The target is a MoaD/ThiS family protein from Methanomicrobiaceae.

Target sequence: MPGLRPSACDDGGDQSMKIHIRAFARFREDFGERTDLTVPDACTLPDALRELTALKGHPETLFDDDGAVKDFVLVMVGGERLAPEDRHARLLAEGDEIVIYPPVSGG

Starting binder sequence: SLRQLKNLLEFLLSIALQMRKVVRAKARRGDSELRRIARENERLVDEFRRLVRRAERSSDDREVRRLARRLERLIDRIVRTTRRAEARARALQQ

In silico complex, binder last:
């Protein structure tokens, strides 16, 4: 079949949403200060961060060997700080801003 | 939303205060250069806190957005002085 390829966001009628990732300090160098993503409506916080690392590299910066977001990474979603135990199931909403910040050493 | 923006600024303030704590600790065992970097870092964190409190008191969306942009640049300076303090501290251990 001749290939008219739709965008990655348009795959069979599933709804998508736009989210924003803000990276600070050394994360800005690895991931860029601001990245906009189009993701499925059922996207979780770890899914969005996995997409970020797929686009920008450096998955070891955010994820441990088990594939979880490192506990010491500081994360805020939609103006709410997320403790590590709250991250794995956190569903994102349209227009959410994810903020990531590296650990502050020595403290 | 304005509430979410203010929450972000408070989050950044908590991080800036933590960086000040770390730099203060390193400066206690440092040389005069490390102490100078620490004083600069502290001055920047104090300015950061002042501006966050101004943003918290404001109900003017344009003013809070202007303060947020200024605070984003200021956090970059705080990070740089923190990195400089860390680098100097490492050099003194060698």

All structures and binding effects here are computed rather than measured, and they may be mistaken.

## Round 1: E86K

The mutation E86K reverses a charge in the binder's third helix, where Glu86 only grazes the target's Ser105. Relative to the starting design, E86K is predicted to favor complex formation.

Lys86 lies lightly against Val104, Ser105 and Gly106 in the target's C-terminal tail. The longer side chain may reach this loop more easily, but such faint contacts do not explain the gain well. E86K is carried forward into the running best.

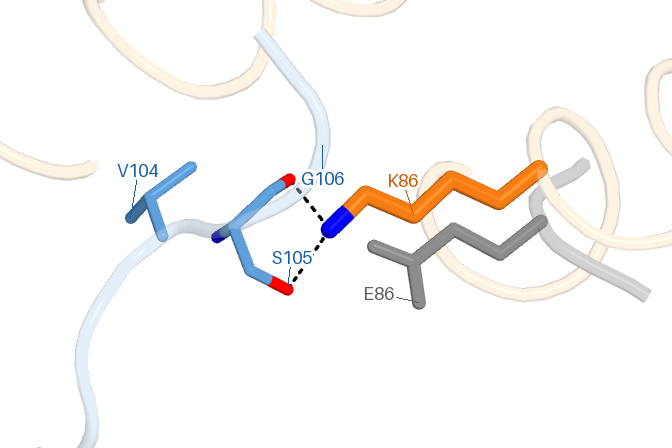
E86K beside the target's Val104, Ser105 and Gly106, with the old side chain in gray, the new one in orange and target residues in blue. Each close-up shows one of several predicted models, with close polar atoms joined by dashes; the text goes by what most predictions agree on, which may be fewer bonds.

## Round 2: Q18L

Gln18, in the binder's first helix, rests against the target's Val104, and Q18L makes it a branched hydrocarbon. The predicted binding call for Q18L is a loss.

Leu18 still meets Val104, but a hydrogen bond between the binder's Ser14 and the target's Arg81 disappears. Leucine seems to add no useful contact while unsettling a polar one a helical turn away. Gln18 stays.

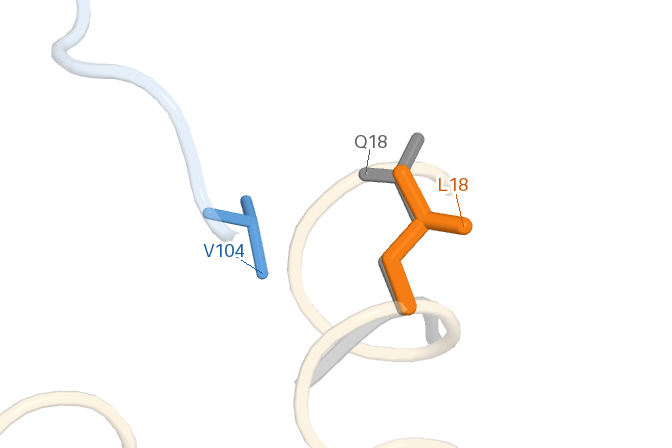
Q18L and the target's Val104.

## Round 3: Q18H+M19H

Q18H+M19H places histidines at adjacent positions in the first helix, where Gln18 and Met19 both contact the target's Val104. In the prediction, this variant engages the target more strongly than the running best does.

Both histidines keep the contact with Val104, and His19 adds a hydrogen bond to the target's Tyr101. An imidazole ring can lie against a nonpolar group while offering a nitrogen to a nearby hydroxyl. The new bond is a plausible source of the gain, although this round cannot separate the two mutations. Both are carried forward.

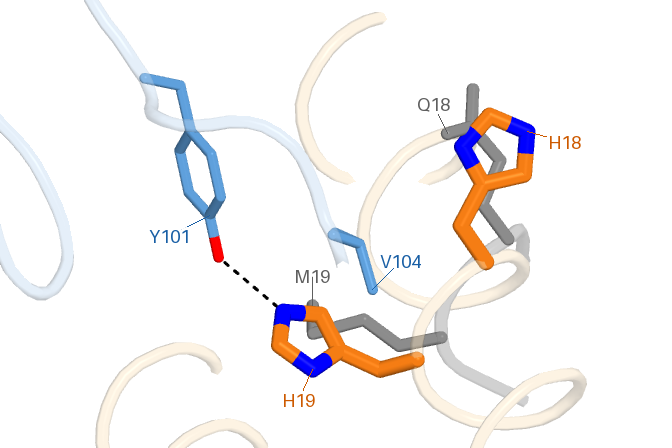
Q18H+M19H with the target's Tyr101 and Val104.

## Round 4: V79N

Val79, in the binder's third helix, sits against Ala25 in a target loop, and V79N replaces it with a polar amide. Against the running best, the variant wins on predicted affinity.

Asn79 makes only glancing contact with the target's Ala25 and Tyr101. Elsewhere, the binder's Ile75 gains contact with Tyr101, and its Val22 with the target's Ser105. The benefit may therefore be indirect, with the helices settling closer to the target once the branched valine is gone. V79N is kept.

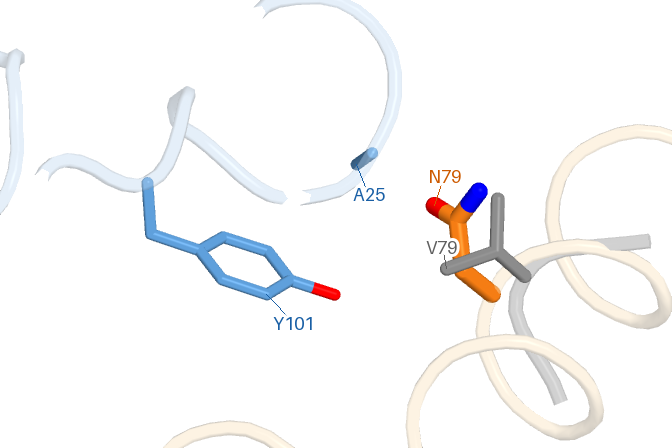
V79N with the target's Ala25 and Tyr101.

## Round 5: F11I

Phe11, in the first helix, lies across the target's strand residues Leu74, Met76 and Val99 and reaches the loop residue Arg81. F11I exchanges its ring for a smaller, branched side chain. In the model, the mutation strongly disfavors complex formation relative to the running best.

Ile11 retains Leu74 and Met76 but reaches neither Arg81 nor Val99. The binder also loses the hydrogen bonds from Asn7 to the target's Gly79 backbone and from Ser14 to Arg81, along with Val22's contact with Ser105. Isoleucine probably covers too little of this patch to hold the helix in position. Phe11 stays.

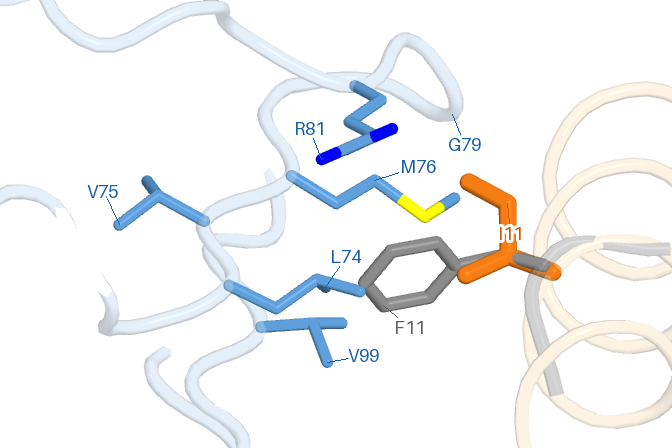
F11I among the target's Leu74, Val75, Met76, Gly79, Arg81 and Val99.

## Round 6: F11Y

F11Y adds a hydroxyl to the same binder ring, which spans the target's Leu74, Met76, Arg81 and Val99. The computed binding call is a large loss.

Tyr11 touches Met76 and Arg81 but gives up Leu74 and Val99, and the binder's Ser14 again loses its hydrogen bond to Arg81. A hydroxyl needs both room and a polar partner, so it may push the ring off the nonpolar surface. Aromatic character alone appears insufficient, and Phe11 is retained.

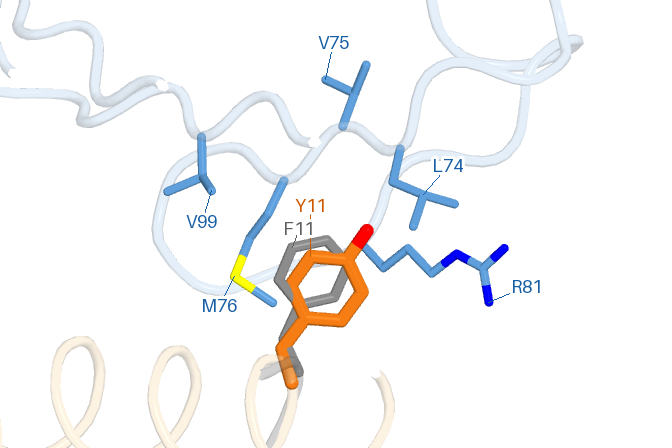
F11Y among the target's Leu74, Val75, Met76, Arg81 and Val99.

## Round 7: I15W

One turn along the first helix, Ile15 contacts the target's strand residues Leu74 and Tyr101. I15W substitutes the bulkiest side chain. This variant is predicted to engage the target far less strongly than the running best does.

No reliable bound arrangement emerges, so the contacts of Trp15 cannot be described. A likely explanation is that the indole does not fit where isoleucine sits and keeps the helix from lying against the strands. Ile15 stays.

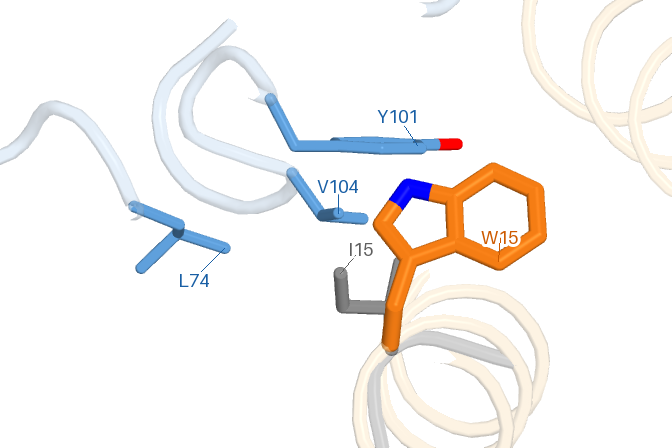
I15W laid onto the earlier design's pose, with the target's Leu74, Tyr101 and Val104.

## Round 8: F11M

F11M puts a flexible, nonpolar chain in place of the binder ring that covers the target's Leu74, Met76, Arg81 and Val99. Against the running best, the variant loses on predicted affinity.

Met11 keeps Met76 and Val99 but misses Leu74 and Arg81. The binder's Ser14 and Val22 also lose their contacts with the target's Arg81 and Ser105, respectively. The penalty is smaller than with isoleucine or tyrosine, perhaps because methionine can bend to fit part of the site. Each replacement covers only some of what phenylalanine does, and Phe11 remains.

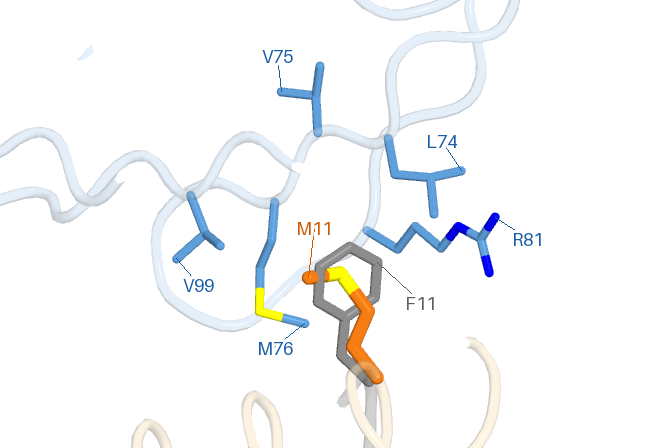
F11M among the target's Leu74, Val75, Met76, Arg81 and Val99.

## Round 9: L12G+R83Y

L12G+R83Y alters both binding helices. Leu12, in the first, leans on the target's Phe24, while Arg83, in the third, forms a salt bridge with the target's Glu29. Relative to the running best, the pair is predicted to weigh heavily against complex formation.

Neither Gly12 nor Tyr83 holds a lasting contact with the target, and the binder's Val22 slips from the target's Ser105. Glycine removes nonpolar surface and tends to destabilize helices, while tyrosine lacks the charge needed to pair with glutamate. Either could be costly, and their shares cannot be told apart. Neither is kept.

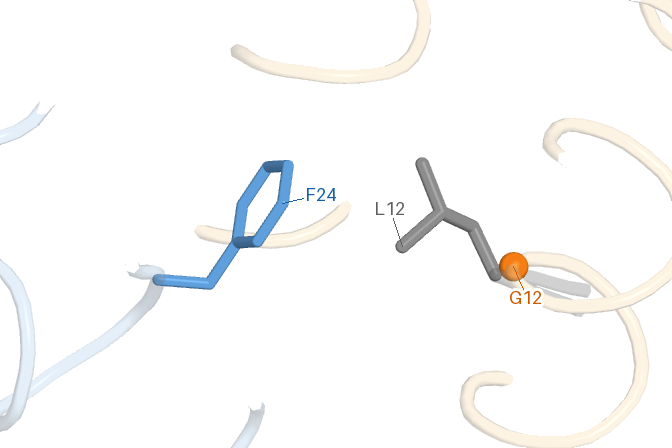
L12G, one of the round's two mutations, with the target's Phe24.

## Round 10: N7T

Asn7, early in the first helix, rests on Gly79 in a target loop and hydrogen-bonds to its backbone. N7T trades the amide for a hydroxyl on a shorter, branched side chain. The predicted call for binding is a large loss.

Thr7 still touches Gly79 but makes no hydrogen bond, and the binder's Gln4 loses contact with the target's Gly78. Because glycine has no side chain, a polar partner must meet its backbone at the proper distance and angle. Threonine probably falls short, loosening this end of the helix. Asn7 stays.

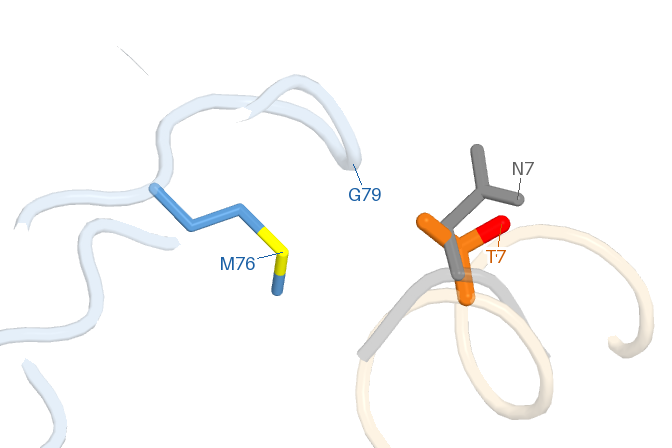
N7T with the target's Met76 and Gly79.

## Round 11: L8F

Leu8, in the first helix, nestles against the target's Met76 and Val99, and L8F enlarges it to an aromatic ring. As modelled, the variant engages the target less strongly than the running best does.

Phe8 keeps both contacts and also reaches the target's Arg22 and Phe24, so the contacts alone do not explain the loss. The rigid ring may crowd the site, since touching more of the target need not mean fitting it better. Leu8 is retained.

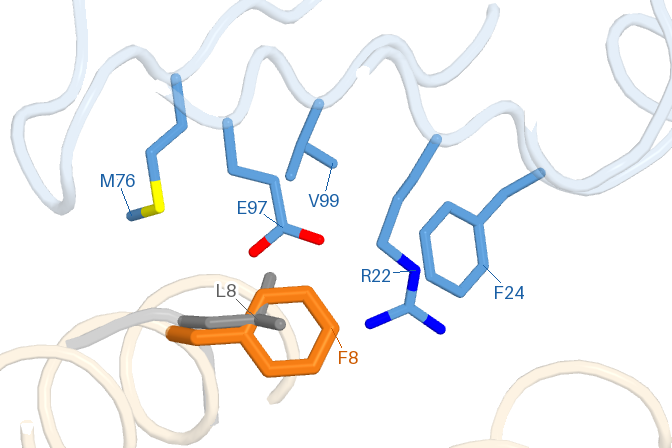
L8F among the target's Arg22, Phe24, Met76, Glu97 and Val99.

## Round 12: L12D+H18N

L12D+H18N changes two residues in the first helix: Leu12, which contacts the target's Phe24, and His18, which contacts its Val104. Against the running best, the variant loses by a wide margin on predicted affinity.

The model cannot place this binder on the target with any certainty. Aspartate would put a charge against a nonpolar ring, and asparagine would offer Val104 less surface than histidine does. Both variants that replace Leu12 fare poorly, which suggests that it matters, but each carries a second mutation that could be responsible. Both changes are discarded.

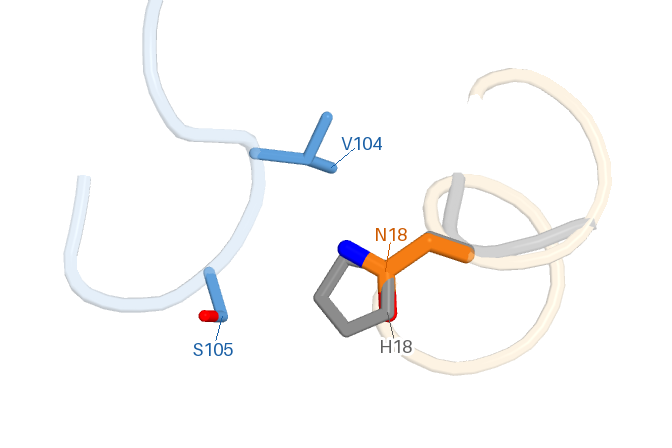
H18N, one of the round's two mutations, laid onto the earlier design's pose with the target's Val104 and Ser105.

## Round 13: Q4K

Near the start of the first helix, Gln4 lies along the target's Gly78 and Gly79 and hydrogen-bonds to the Gly78 backbone. Q4K introduces a longer, positively charged side chain. Relative to the running best, it is expected to favor complex formation.

Lys4 stays against both glycines but lacks the hydrogen bond, so the contacts give no clear reason for the gain. The bond may be worth little at the edge of the interface, where water can replace it, and the charge may suit a target rich in acidic residues. Q4K is carried forward.

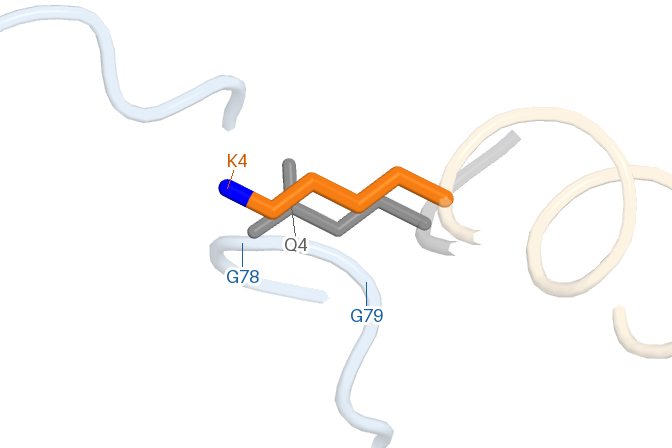
Q4K with the target's Gly78 and Gly79.

## Round 14: H18M

H18M replaces the binder's His18, whose ring rests on the target's Val104, with a long, unbranched side chain. The computed binding call is a gain.

Met18 keeps Val104 and extends to the target's Leu74, although the binder's Glu72 loses a contact with the target's Phe24. Leucine at this position, tried in an earlier background, touches only Val104 and is predicted to weaken binding. Reach and flexibility therefore seem to matter more than nonpolar character alone. H18M joins the running best.

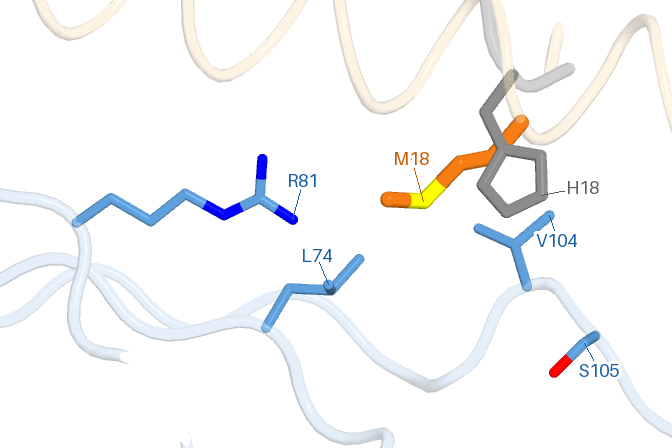
H18M with the target's Leu74, Arg81, Val104 and Ser105.

## Round 15: H19L

The binder's His19 touches the target's Val104 and hydrogen-bonds to its Tyr101. H19L makes the position purely nonpolar. The variant is predicted to engage the target less strongly than the running best does.

Leu19 preserves the Val104 contact but cannot form the hydrogen bond, which the original methionine also lacks. This single change supports the inference that the bond to Tyr101 contributes to the gain in round 3. His19 stays.

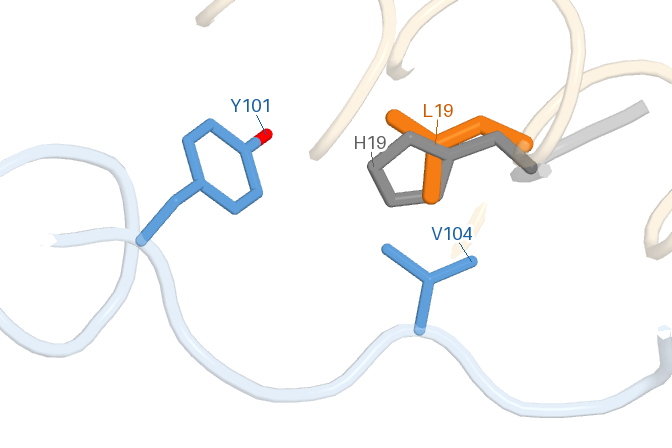
H19L with the target's Tyr101 and Val104.

## Round 16: E42D

E42D shortens Glu42, a residue in the binder's second helix with no persistent target contact. The variant roughly ties with the running best on predicted affinity.

Asp42 likewise stays clear of the target. Keeping the same charge away from the interface presumably leaves the binding surface undisturbed. The running best retains Glu42.

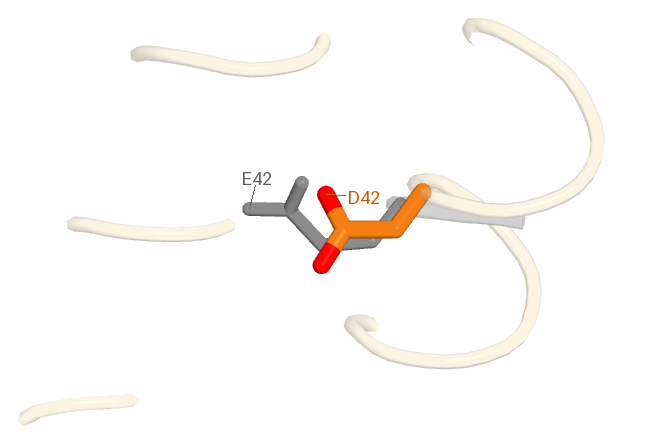
E42D, with no target residue close enough to be drawn.

## Round 17: L9V

Leu9 belongs to the first helix but makes no stable contact with the target, and L9V shortens it. Relative to the running best, the mutation is predicted to leave complex formation essentially unaffected.

Val9 does not engage the target either. The binder's Glu72 regains contact with the target's Phe24, without apparent benefit. Even in a binding helix, a side chain outside the interface seems able to tolerate a conservative change. L9V is not carried forward.

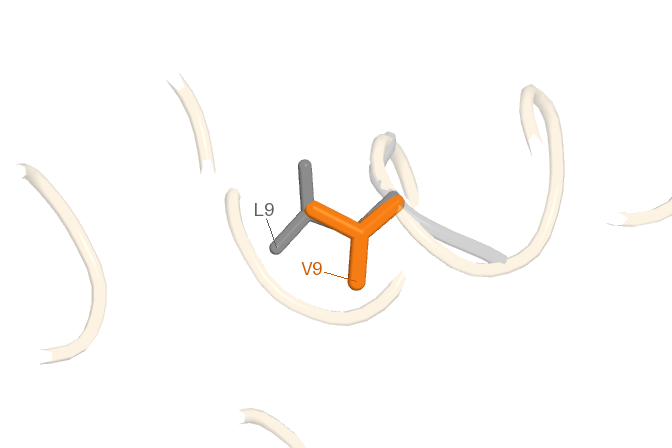
L9V, with no target residue near enough to be drawn.

## What the predictions favor

The best design overall is the one from round 14, which differs from the start by Q4K+Q18M+M19H+V79N+E86K. It is predicted to bind far better than the starting design, and its interface is modelled with confidence.

Final binder sequence: SLRKLKNLLEFLLSIALMHRKVVRAKARRGDSELRRIARENERLVDEFRRLVRRAERSSDDREVRRLARRLERLIDRINRTTRRAKARARALQQ

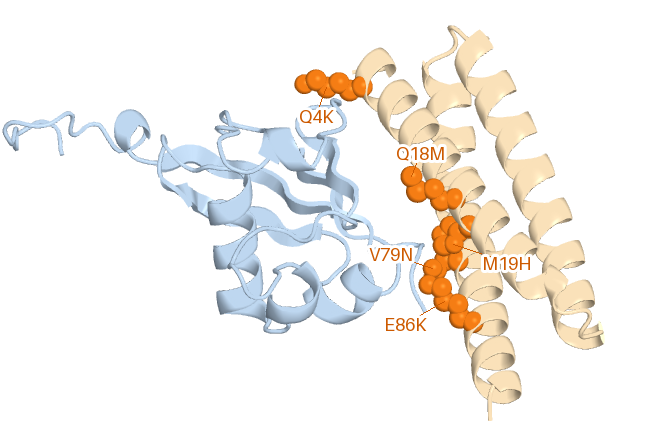
The final complex, with the target in pale blue, the binder in pale orange and side chains that differ from the start as orange spheres.

The predictions favor a binder whose first helix fits closely over the target's Leu74, Met76, Val99 and Tyr101. Phenylalanine at binder position 11 covers this surface better than any alternative tried, flanked by medium-sized aliphatic side chains at 8 and 15. Leu12 meets the target's Phe24 and appears worth keeping, although it is never tested alone.

Around this nonpolar center, the favored side chains are those that reach particular partners. The binder's Asn7 hydrogen-bonds to the target's Gly79 backbone, Ser14 to Arg81 and His19 to Tyr101, while a flexible methionine at binder position 18 spans the target's Leu74 and Val104. At the margins, the predictions prefer lysine at binder positions 4 and 86 and asparagine at 79, for less certain reasons.

In the third helix, the binder's Ile75 contacts the target's Phe24 and Tyr101, and its Glu72, Asp76 and Arg83 form salt bridges with the target's Arg22, Arg28 and Glu29, respectively. These contacts suggest a need for nonpolar packing beside complementary charges, though none is tested in isolation.

The changes the predictions disfavor are large rings at binder positions 8 and 15, a smaller or hydroxyl-bearing side chain at 11, leucine at 18, and substitutions that give up the hydrogen bonds at 7 and 19.